The target is a DUF4488 domain-containing protein from Alteromonas.

Target sequence: MKRAFLTVITVSLILSSNYTIAKTLKSTEYEFIGHWSFSKAETIESFENSEMNEEEVHKFSKILKNQEIVISDGLYSVYPSRGNPIRTHFSLITPPDDEGCFVLQFEDTRIPLDIQQNTFCIREGKLLLPALKGAEEVYNRKL

Starting minibinder sequence: MSEKIEEKKEEFRRRNPYRIGGIEGIVDQGDPEELKDLEEVLEDSDPESAEIVREIREELEKQ

Here is the predicted structure of the unmutated complex.
């Protein structure tokens, strides 16, 4: 797309020799595409570093369940440790920014569309999902 | 599953449009004990959402 091409050109002032690489990046899957495995330990660390107090960290840590998330082209699939997989179609509203954050529009027909937009981030190769009080659920890529 | 339970699940999702964590999975597929645990987690931080979860749990317990 012309805007995506122009954005890549603007960013490549730092990487000016990488015009061919920028075009290749337009055809490459986004980093958030893949199989992601819940990290309980890193998620609890995020809770401890959030606005949660000790009692809240304890309560939220008790309900944490291992799960896996598979993000494919247009499909967000959650595999809980117990129960049925949950699959929801999505579109990408905001591609990843300089902080690695992006916005997905979920398309669950049971819910108004205007309340189904979620911001996620990729930082240091980890998928970060918002939780309560500034905390994040942390997922590691599963190969 | 009753229409009332599904309406309450939709109400919860409207307040909590999360697609990402186990919280939504508990609301969608949890048994009464799991729902009670979630209710207790939400009581202090989001009592309105806790009330919705309580209503789902109580309706499931009638069955």
């Amino acid at each position: 797309m012309k805007r995506a091409f122009l954005t890549v050109i603007t960013v490549s002032l730092i990487l000016s020799s990488n015009y061919t690489i920028a075009k290749t990046l337009k055809s490459t899957e986004y980093e958030f595409i893949g199989h992601w495995s819940f990290s309980k330990a890193e998620t609890i660390e995020s809770f401890e570093n959030s606005e949660m107090n000790e009692e809240e960290v304890h309560k939220f840590s008790k309900i944490l369940k291992n799960q896996e998330i598979v993000i494919s082209d247009g499909l967000y699939s959650v595999y809980p440790s117990r129960g049925n997989p949950i699959r929801t179609h999505f579109s990408l509203i905001t591609p990843p920014d300089d902080e690695g954050c992006f916005v997905l529009q979920f398309e669950d027909t049971r819910i108004p569309l205007d309340i189904q937009q979620n911001t996620f981030c990729i930082r240091e190769g980890k998928l970060l999902l918002p939780a309560l009080k500034g905390a994040e659920e942390v997922y590691n890529r599963k190969l | 599953m009753s229409e009332k339970i599904e309406e309450k699940k939709e109400e919860f999702r409207r307040r909590n449009p999360y697609r990402i964590g186990g919280i939504e999975g508990i609301v969608d597929q949890g048994d009464p004990e799991e729902l009670k645990d979630l209710e207790e987690v939400l009581e202090d931080s989001d009592p309105e959402s806790a009330e919705i979860v309580r209503e789902i749990r109580e309706e499931l317990e009638k069955q």

All structures and binding outcomes described here are computed rather than measured.

## Design 1: I20R and G25A

With I20R and G25A, the binder is predicted to outperform the starting design. Its loop residue I20 only grazes the target, whereas R20 lies against target Y76, F106 and F120, hydrogen-bonds to T88 and makes a backbone hydrogen bond to Y76. In the binder's second helix, A25 adds a methyl group against target P80. Better surface coverage and a steadier helix could both contribute. The pair is carried forward as the running best.

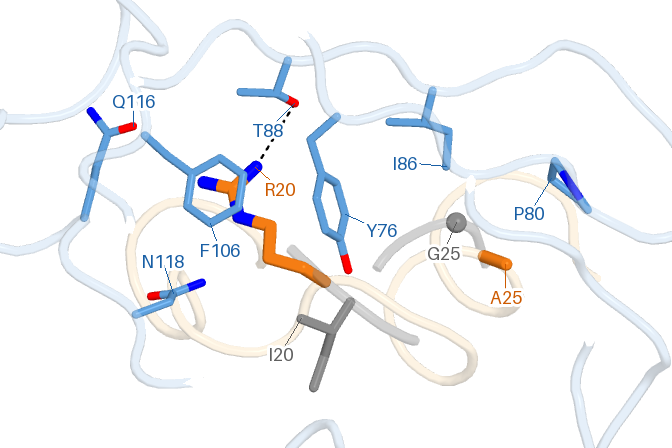
I20R and G25A near target Y76, P80, T88 and F106, with old side chains in gray, new ones in orange and target residues in blue. Throughout, dashed lines are the polar contacts of just the one model drawn; some don't hold up in repeat predictions, and the text doesn't count them.

## Design 2: I23M

The predicted outcome for I23M, compared with the running best, is a wash. This second-helix position keeps its contact with target F60, and the longer methionine also reaches L132, while binder R13 loses touch with target I111. Either hydrophobic side chain appears adequate, and I23 stays.

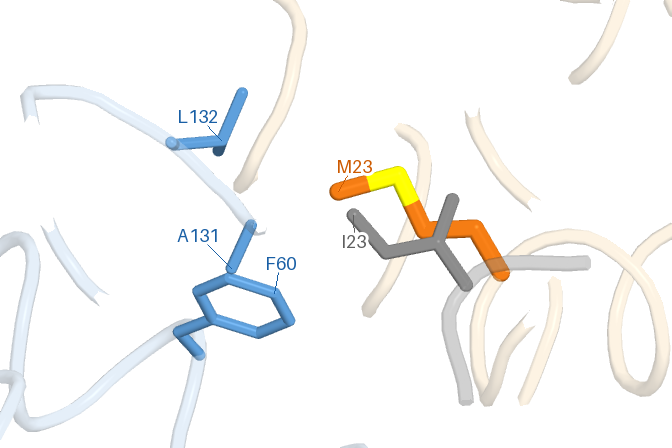
I23M beside target F60, A131 and L132.

## Design 3: R20N and E34N

With R20N and E34N, predicted affinity stays about where it is. Binder N20 retains the backbone hydrogen bond to target Y76 and contact with F106, but gives up F120 and T88. In the third helix, N34 replaces salt bridges to target K65 and R82 with hydrogen bonds to R82. Unless the mutations offset each other, neither charge seems essential. Neither mutation is kept.

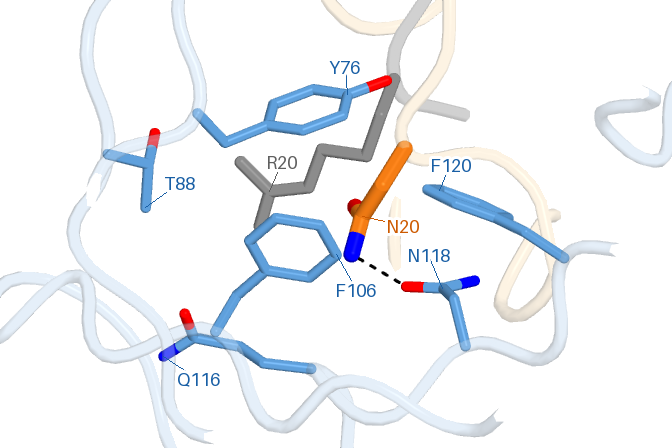
R20N among target Y76, T88, F106 and F120.

## Design 4: E10Y and E24Y

If tested, E10Y with E24Y is expected to come out level with the running best. Binder position 10, in the first helix, still rests against target R110, and position 24, in the second, against I86. The aromatic rings find no new partners, which may explain the lack of benefit. Both glutamates remain.

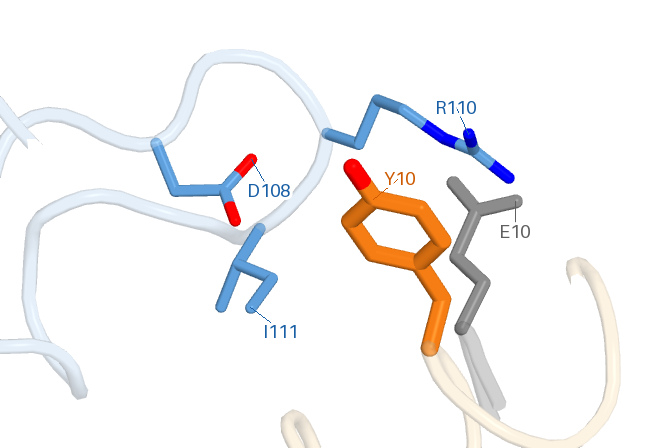
E10Y near target D108, R110 and I111.

## Design 5: E10S, I23V, I26A and S45A

Modelling suggests that E10S, I23V, I26A and S45A together leave recognition of the target about the same. Binder S10 lets go of target R110, and third-helix A45 exchanges contact with K133 for a glancing one with L132. In the second helix, V23 and A26 still reach target F60 and I63, so smaller nonpolar groups apparently suffice there. The set is not adopted.

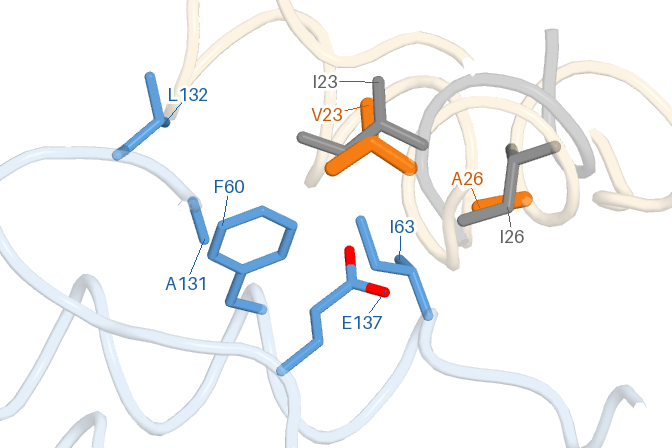
I23V and I26A near target F60, I63 and L132.

## Design 6: R13K and R19K

When introduced into this binder, R13K and R19K have little predicted effect on binding. First-helix K13 remains uncomfortably near the like charge of target R110 and loses contact with I111. In the loop, K19 settles against target N118 and P130, where R19 only brushes A131 and L132. These small changes may cancel, and the running best stands.

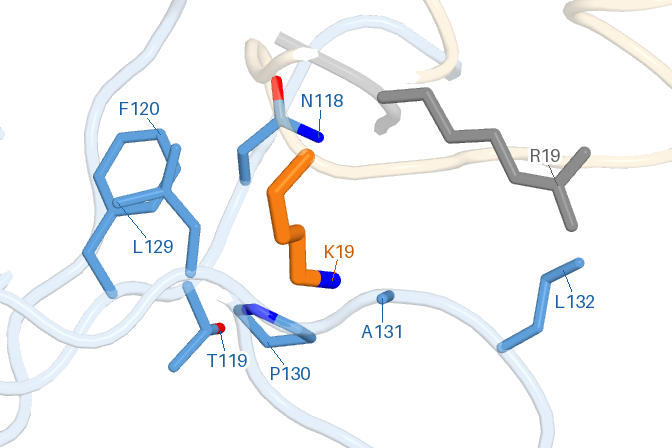
R19K beside target N118, P130, A131 and L132.

## Design 7: R14Q, E24Q, A25K and L38I

If R14Q, E24Q, A25K and L38I go ahead, the running best is predicted to remain by far the better binder. The original residues contact target I111, I86, P80 and I63, respectively, but the mutant cannot be placed reliably, so its contacts are unknown. A lysine might crowd the space that binder A25 occupies beside P80, although no single mutation can be blamed. All are discarded.

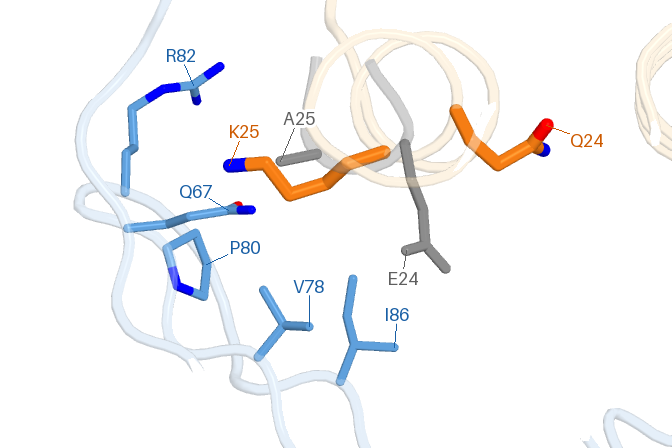
A25K and E24Q with target V78, P80, R82 and I86.

## Design 8: D28E

The computed outcome for D28E, relative to the running best, is a gain. This second-helix residue touches target I86 before and after, while binder R13 gains a salt bridge to target D108. The local contacts do not explain the improvement, though glutamate generally suits a helix better than aspartate does. D28E joins the running best.

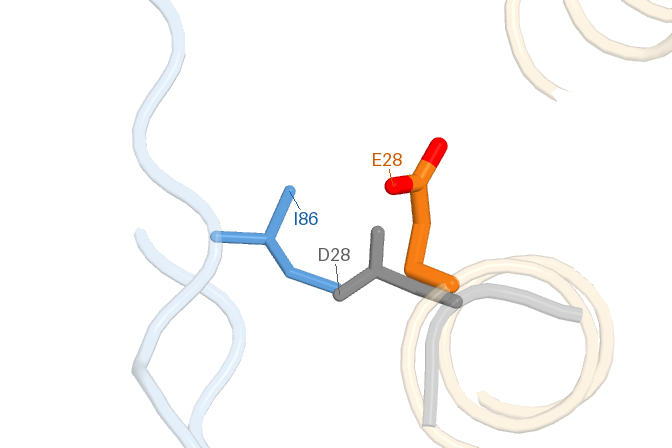
D28E beside target I86.

## Design 9: R19F

With R19F, affinity for the target is predicted to increase. The binder's loop trades a hydrogen bond to the backbone of target A131 for nonpolar contact with A131 and L132. Binder L42 also meets L132, and Y18 gains a backbone hydrogen bond to target N118, although the salt bridge from E40 to target K59 is lost. An aromatic ring plausibly covers this hydrophobic patch better than arginine or lysine. R19F is carried forward.

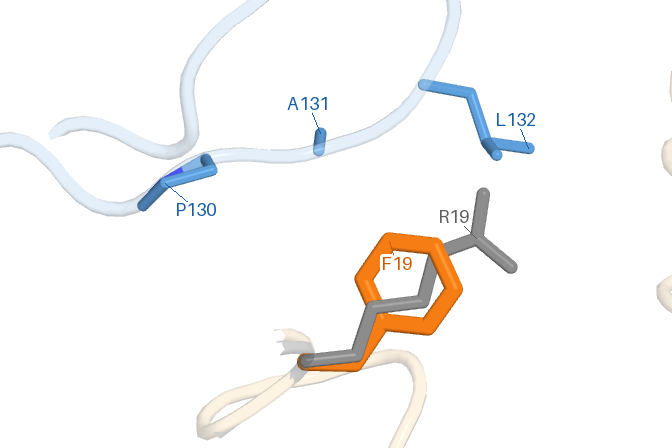
R19F beside target P130, A131 and L132.

## Design 10: E10R, R13L, Y18Q and Q29N

The combination of E10R, R13L, Y18Q and Q29N is expected to come out ahead of the running best. Binder L13 keeps contact with target I111, shedding both the salt bridge to D108 and the repulsion from R110; binder R20 picks up both interactions. R10 still touches target R110, Q18 loses the backbone hydrogen bond to N118, and N29 retains a hydrogen bond to the backbone of N84. A nonpolar residue facing I111 is an attractive explanation, but its effect is not isolated. All four mutations are kept.

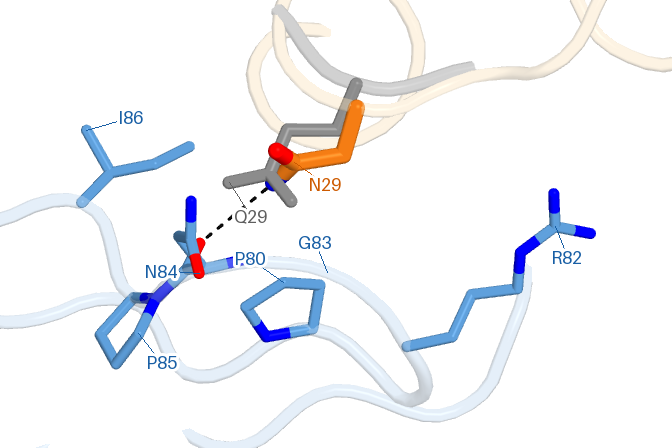
Q29N beside target R82, G83 and N84.

## Design 11: F19Y and N29L

Modelling suggests that F19Y with N29L makes little difference to recognition. Binder Y19 preserves the ring contacts with target A131 and L132 and adds P130. L29, in the second helix, abandons target G83 and the hydrogen bond to N84 for nonpolar contact with P80 and I86, perhaps an even trade. The running best is unchanged.

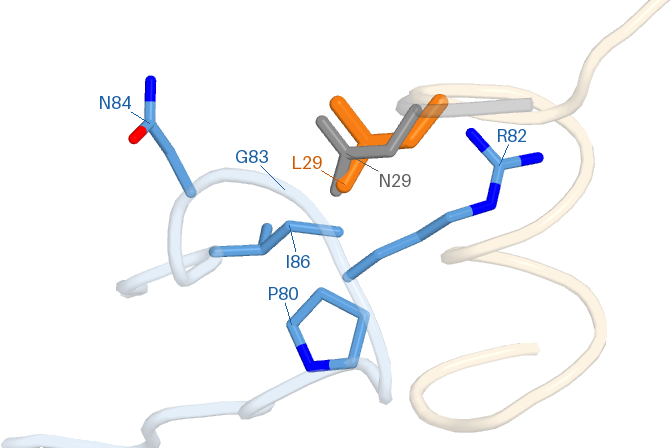
N29L among target P80, G83, N84 and I86.

## Design 12: R14E

Introduced alone, R14E has essentially no predicted effect on binding. This first-helix residue continues to lie against target I111 and P112, and adds I115. Since reversing the charge is tolerated, the contact probably relies on the side chain's aliphatic stem. R14 is retained.

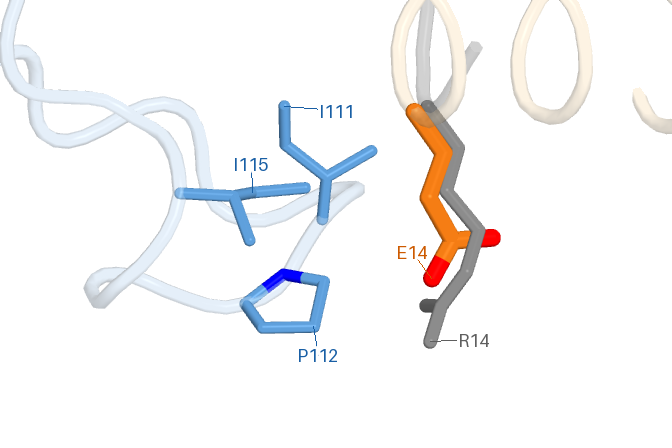
R14E against target I111, P112 and I115.

## Design 13: L13I

If L13I goes ahead, the running best is expected to be the better binder. Both isomers contact target I111, and binder R20 even escapes the like charge of target R110, so the contacts do not account for the loss. Isoleucine branches close to the backbone and may fit the first helix less comfortably. Leucine stays.

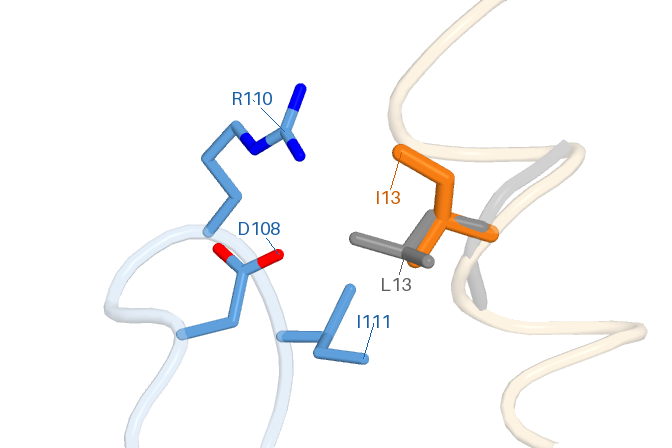
L13I near target D108, R110 and I111.

## Design 14: R14K, A25V, D37V and L38E

The predicted outcome for R14K, A25V, D37V and L38E is a large loss against the running best. No dependable binding arrangement emerges. Beforehand, binder R14 meets target I111 and P112, A25 skims P80 and I86, and third-helix D37 and L38 lie by I63. Crowding at position 25 or a charge at position 38 could be responsible, but as in design 7 these positions change together. The set is dropped.

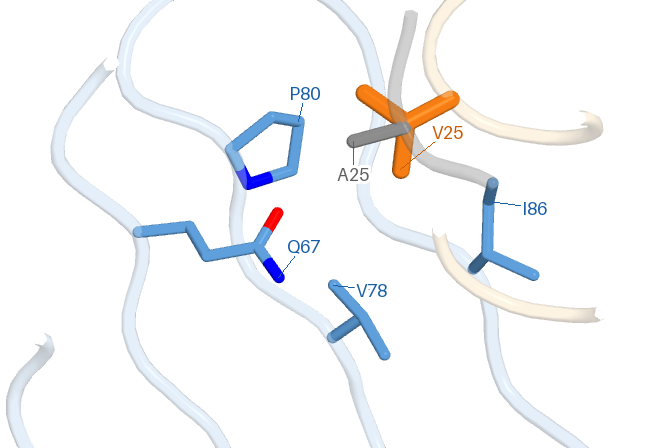
A25V with target V78, P80 and I86.

## Design 15: R14N, F19M, L38Q and L42N

With R14N, F19M, L38Q and L42N, predicted affinity falls steeply. Binder M19 and third-helix N42 lose their hold on target L132, while N14 merely brushes the patch around I111 and Q38 only skims I63. The binder shifts, breaking the backbone hydrogen bonds from its P17 to target N118 and its R20 to target Y76. Lost hydrophobic coverage is a plausible cause, and none of the mutations is kept.

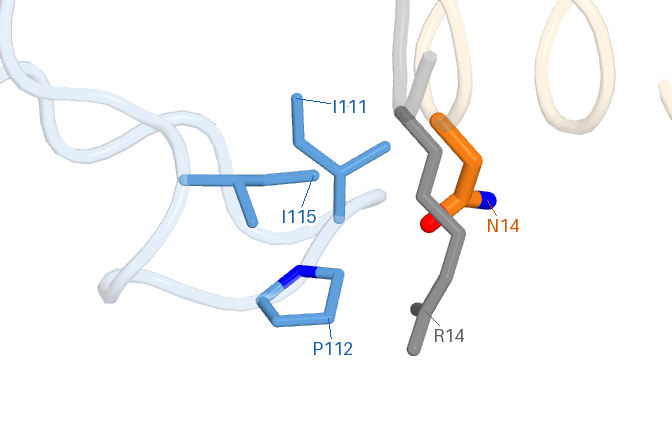
R14N near target I111, P112 and I115.

## Design 16: E28A

If tested, E28A is predicted to finish level with the running best. Binder A28 still touches target I86, and the lost salt bridge to R110 is taken over by binder E24. Together with design 8, this suggests that a helix-favoring residue matters more here than a negative charge. E28 remains.

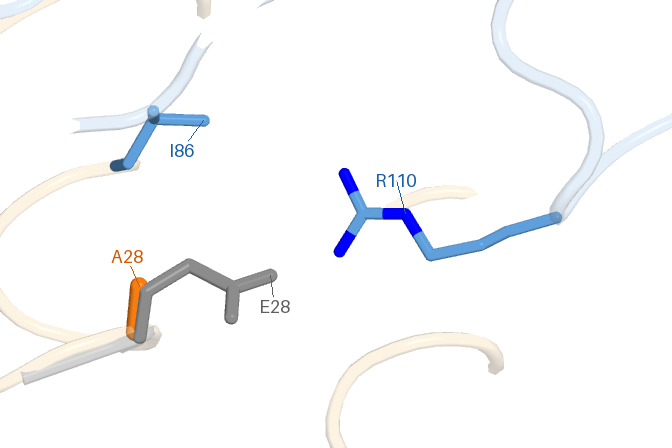
E28A near target I86 and R110.

## Design 17: D31T, D37I, L38F and V41I

Modelling suggests that D31T, D37I, L38F and V41I together enhance recognition of the target. Along the binder's third helix, I37 reaches target K59 as well as I63, F38 engages F60 and I63 where leucine hardly reached I63, and I41 keeps K59 and F60 while releasing I63. Loop residue T31 gives up a salt bridge to target R82, and binder E24 gains one to R110. Fuller hydrophobic coverage of the target helix probably drives the gain, though individual contributions are unresolved. The set becomes the running best.

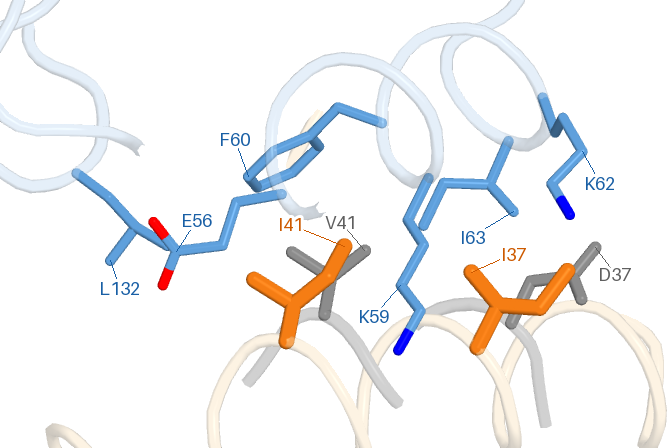
V41I and D37I against target K59, F60 and I63.

## Design 18: G21H and E34W

When introduced into this binder, G21H and E34W severely impair predicted binding. Loop residue G21 sits lightly by target Q67, I69, L129, E137 and Y139, whereas H21 lies against Y76, V78, T88 and F106 in a shifted complex. W34 loses the salt bridges to target K65 and R82, and binder R10 and L13 detach from R110 and I111. Because E34N also removes that charge without evident cost, added bulk, perhaps at the glycine, is the likelier cause. Both mutations are discarded.

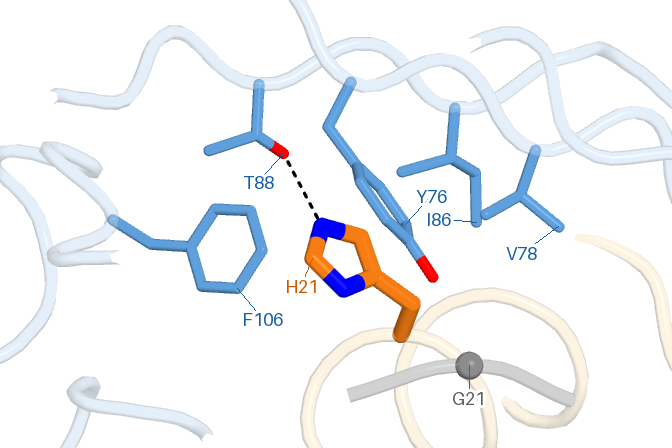
G21H near target Y76, V78, T88 and F106, with the old binder superimposed on the new pose.

## Design 19: N29H

If N29H goes ahead, the running best is expected to be matched. Binder H29 keeps the backbone hydrogen bond to target R82, adds contact with P80 and N84, and hydrogen-bonds to the N84 backbone. Elsewhere, binder F19 gains target P130, while R20 loses a hydrogen bond to Q116. Position 29 appears permissive, and N29 stays.

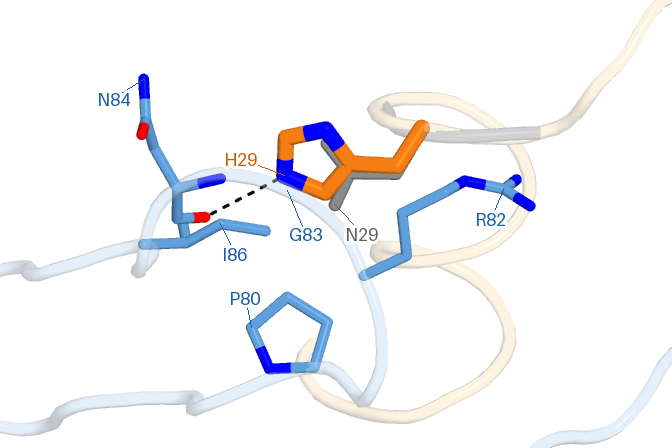
N29H beside target P80, R82, G83 and N84.

## The final design and the target's preferences

The best design overall is design 17, which accumulates the mutations of designs 1, 8, 9, 10 and 17. It is predicted to bind far better than the starting design, with a confidently modelled interface.

Final sequence: MSEKIEEKKREFLRRNPQFRGGIEAIVENGTPEELKIFEEILEDSDPESAEIVREIREELEKQ

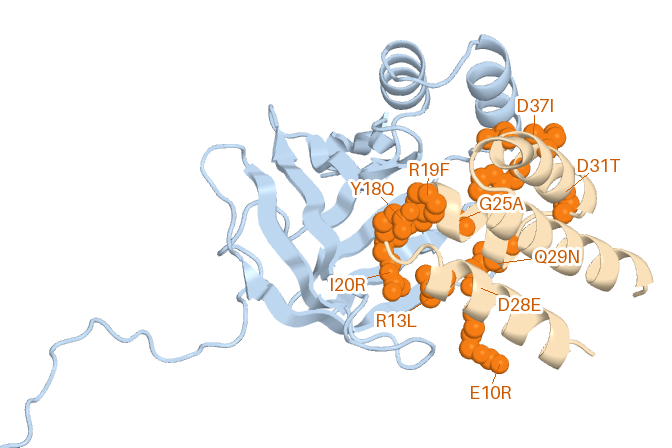
The final complex, with the target in pale blue, the binder in pale orange and side chains that differ from the start as orange spheres.

The predictions favor hydrophobic coverage of the target's exposed nonpolar patches. An aromatic residue at binder position 19, supported by L42, covers target A131 and L132. Binder I37, F38 and I41 cover the target helix bearing K59, F60 and I63, alongside positions 23 and 26, which tolerate smaller nonpolar groups. Against target I111, position 13 prefers leucine to isoleucine.

Backbone hydrogen bonds anchor the middle of the binder: P17 to target N118, R20 to Y76, G22 to E137 and Y139, and I23 to E137. Arginine at position 20 also spans target Y76, F106 and F120, although asparagine is tolerated in the one combination tried. Individual salt bridges seem less important. Position 14 accepts either charge, position 28 accepts glutamate or alanine, and positions 10 and 29 accommodate varied side chains.

The predictions argue against enlarging G21 or A25, placing polar residues at 38 and 42, or losing the ring at 19, though each warning rests on combined mutations. They favor a binder that stays small where it approaches the target's strands and presents substantial nonpolar side chains toward F60, I63, I111 and L132.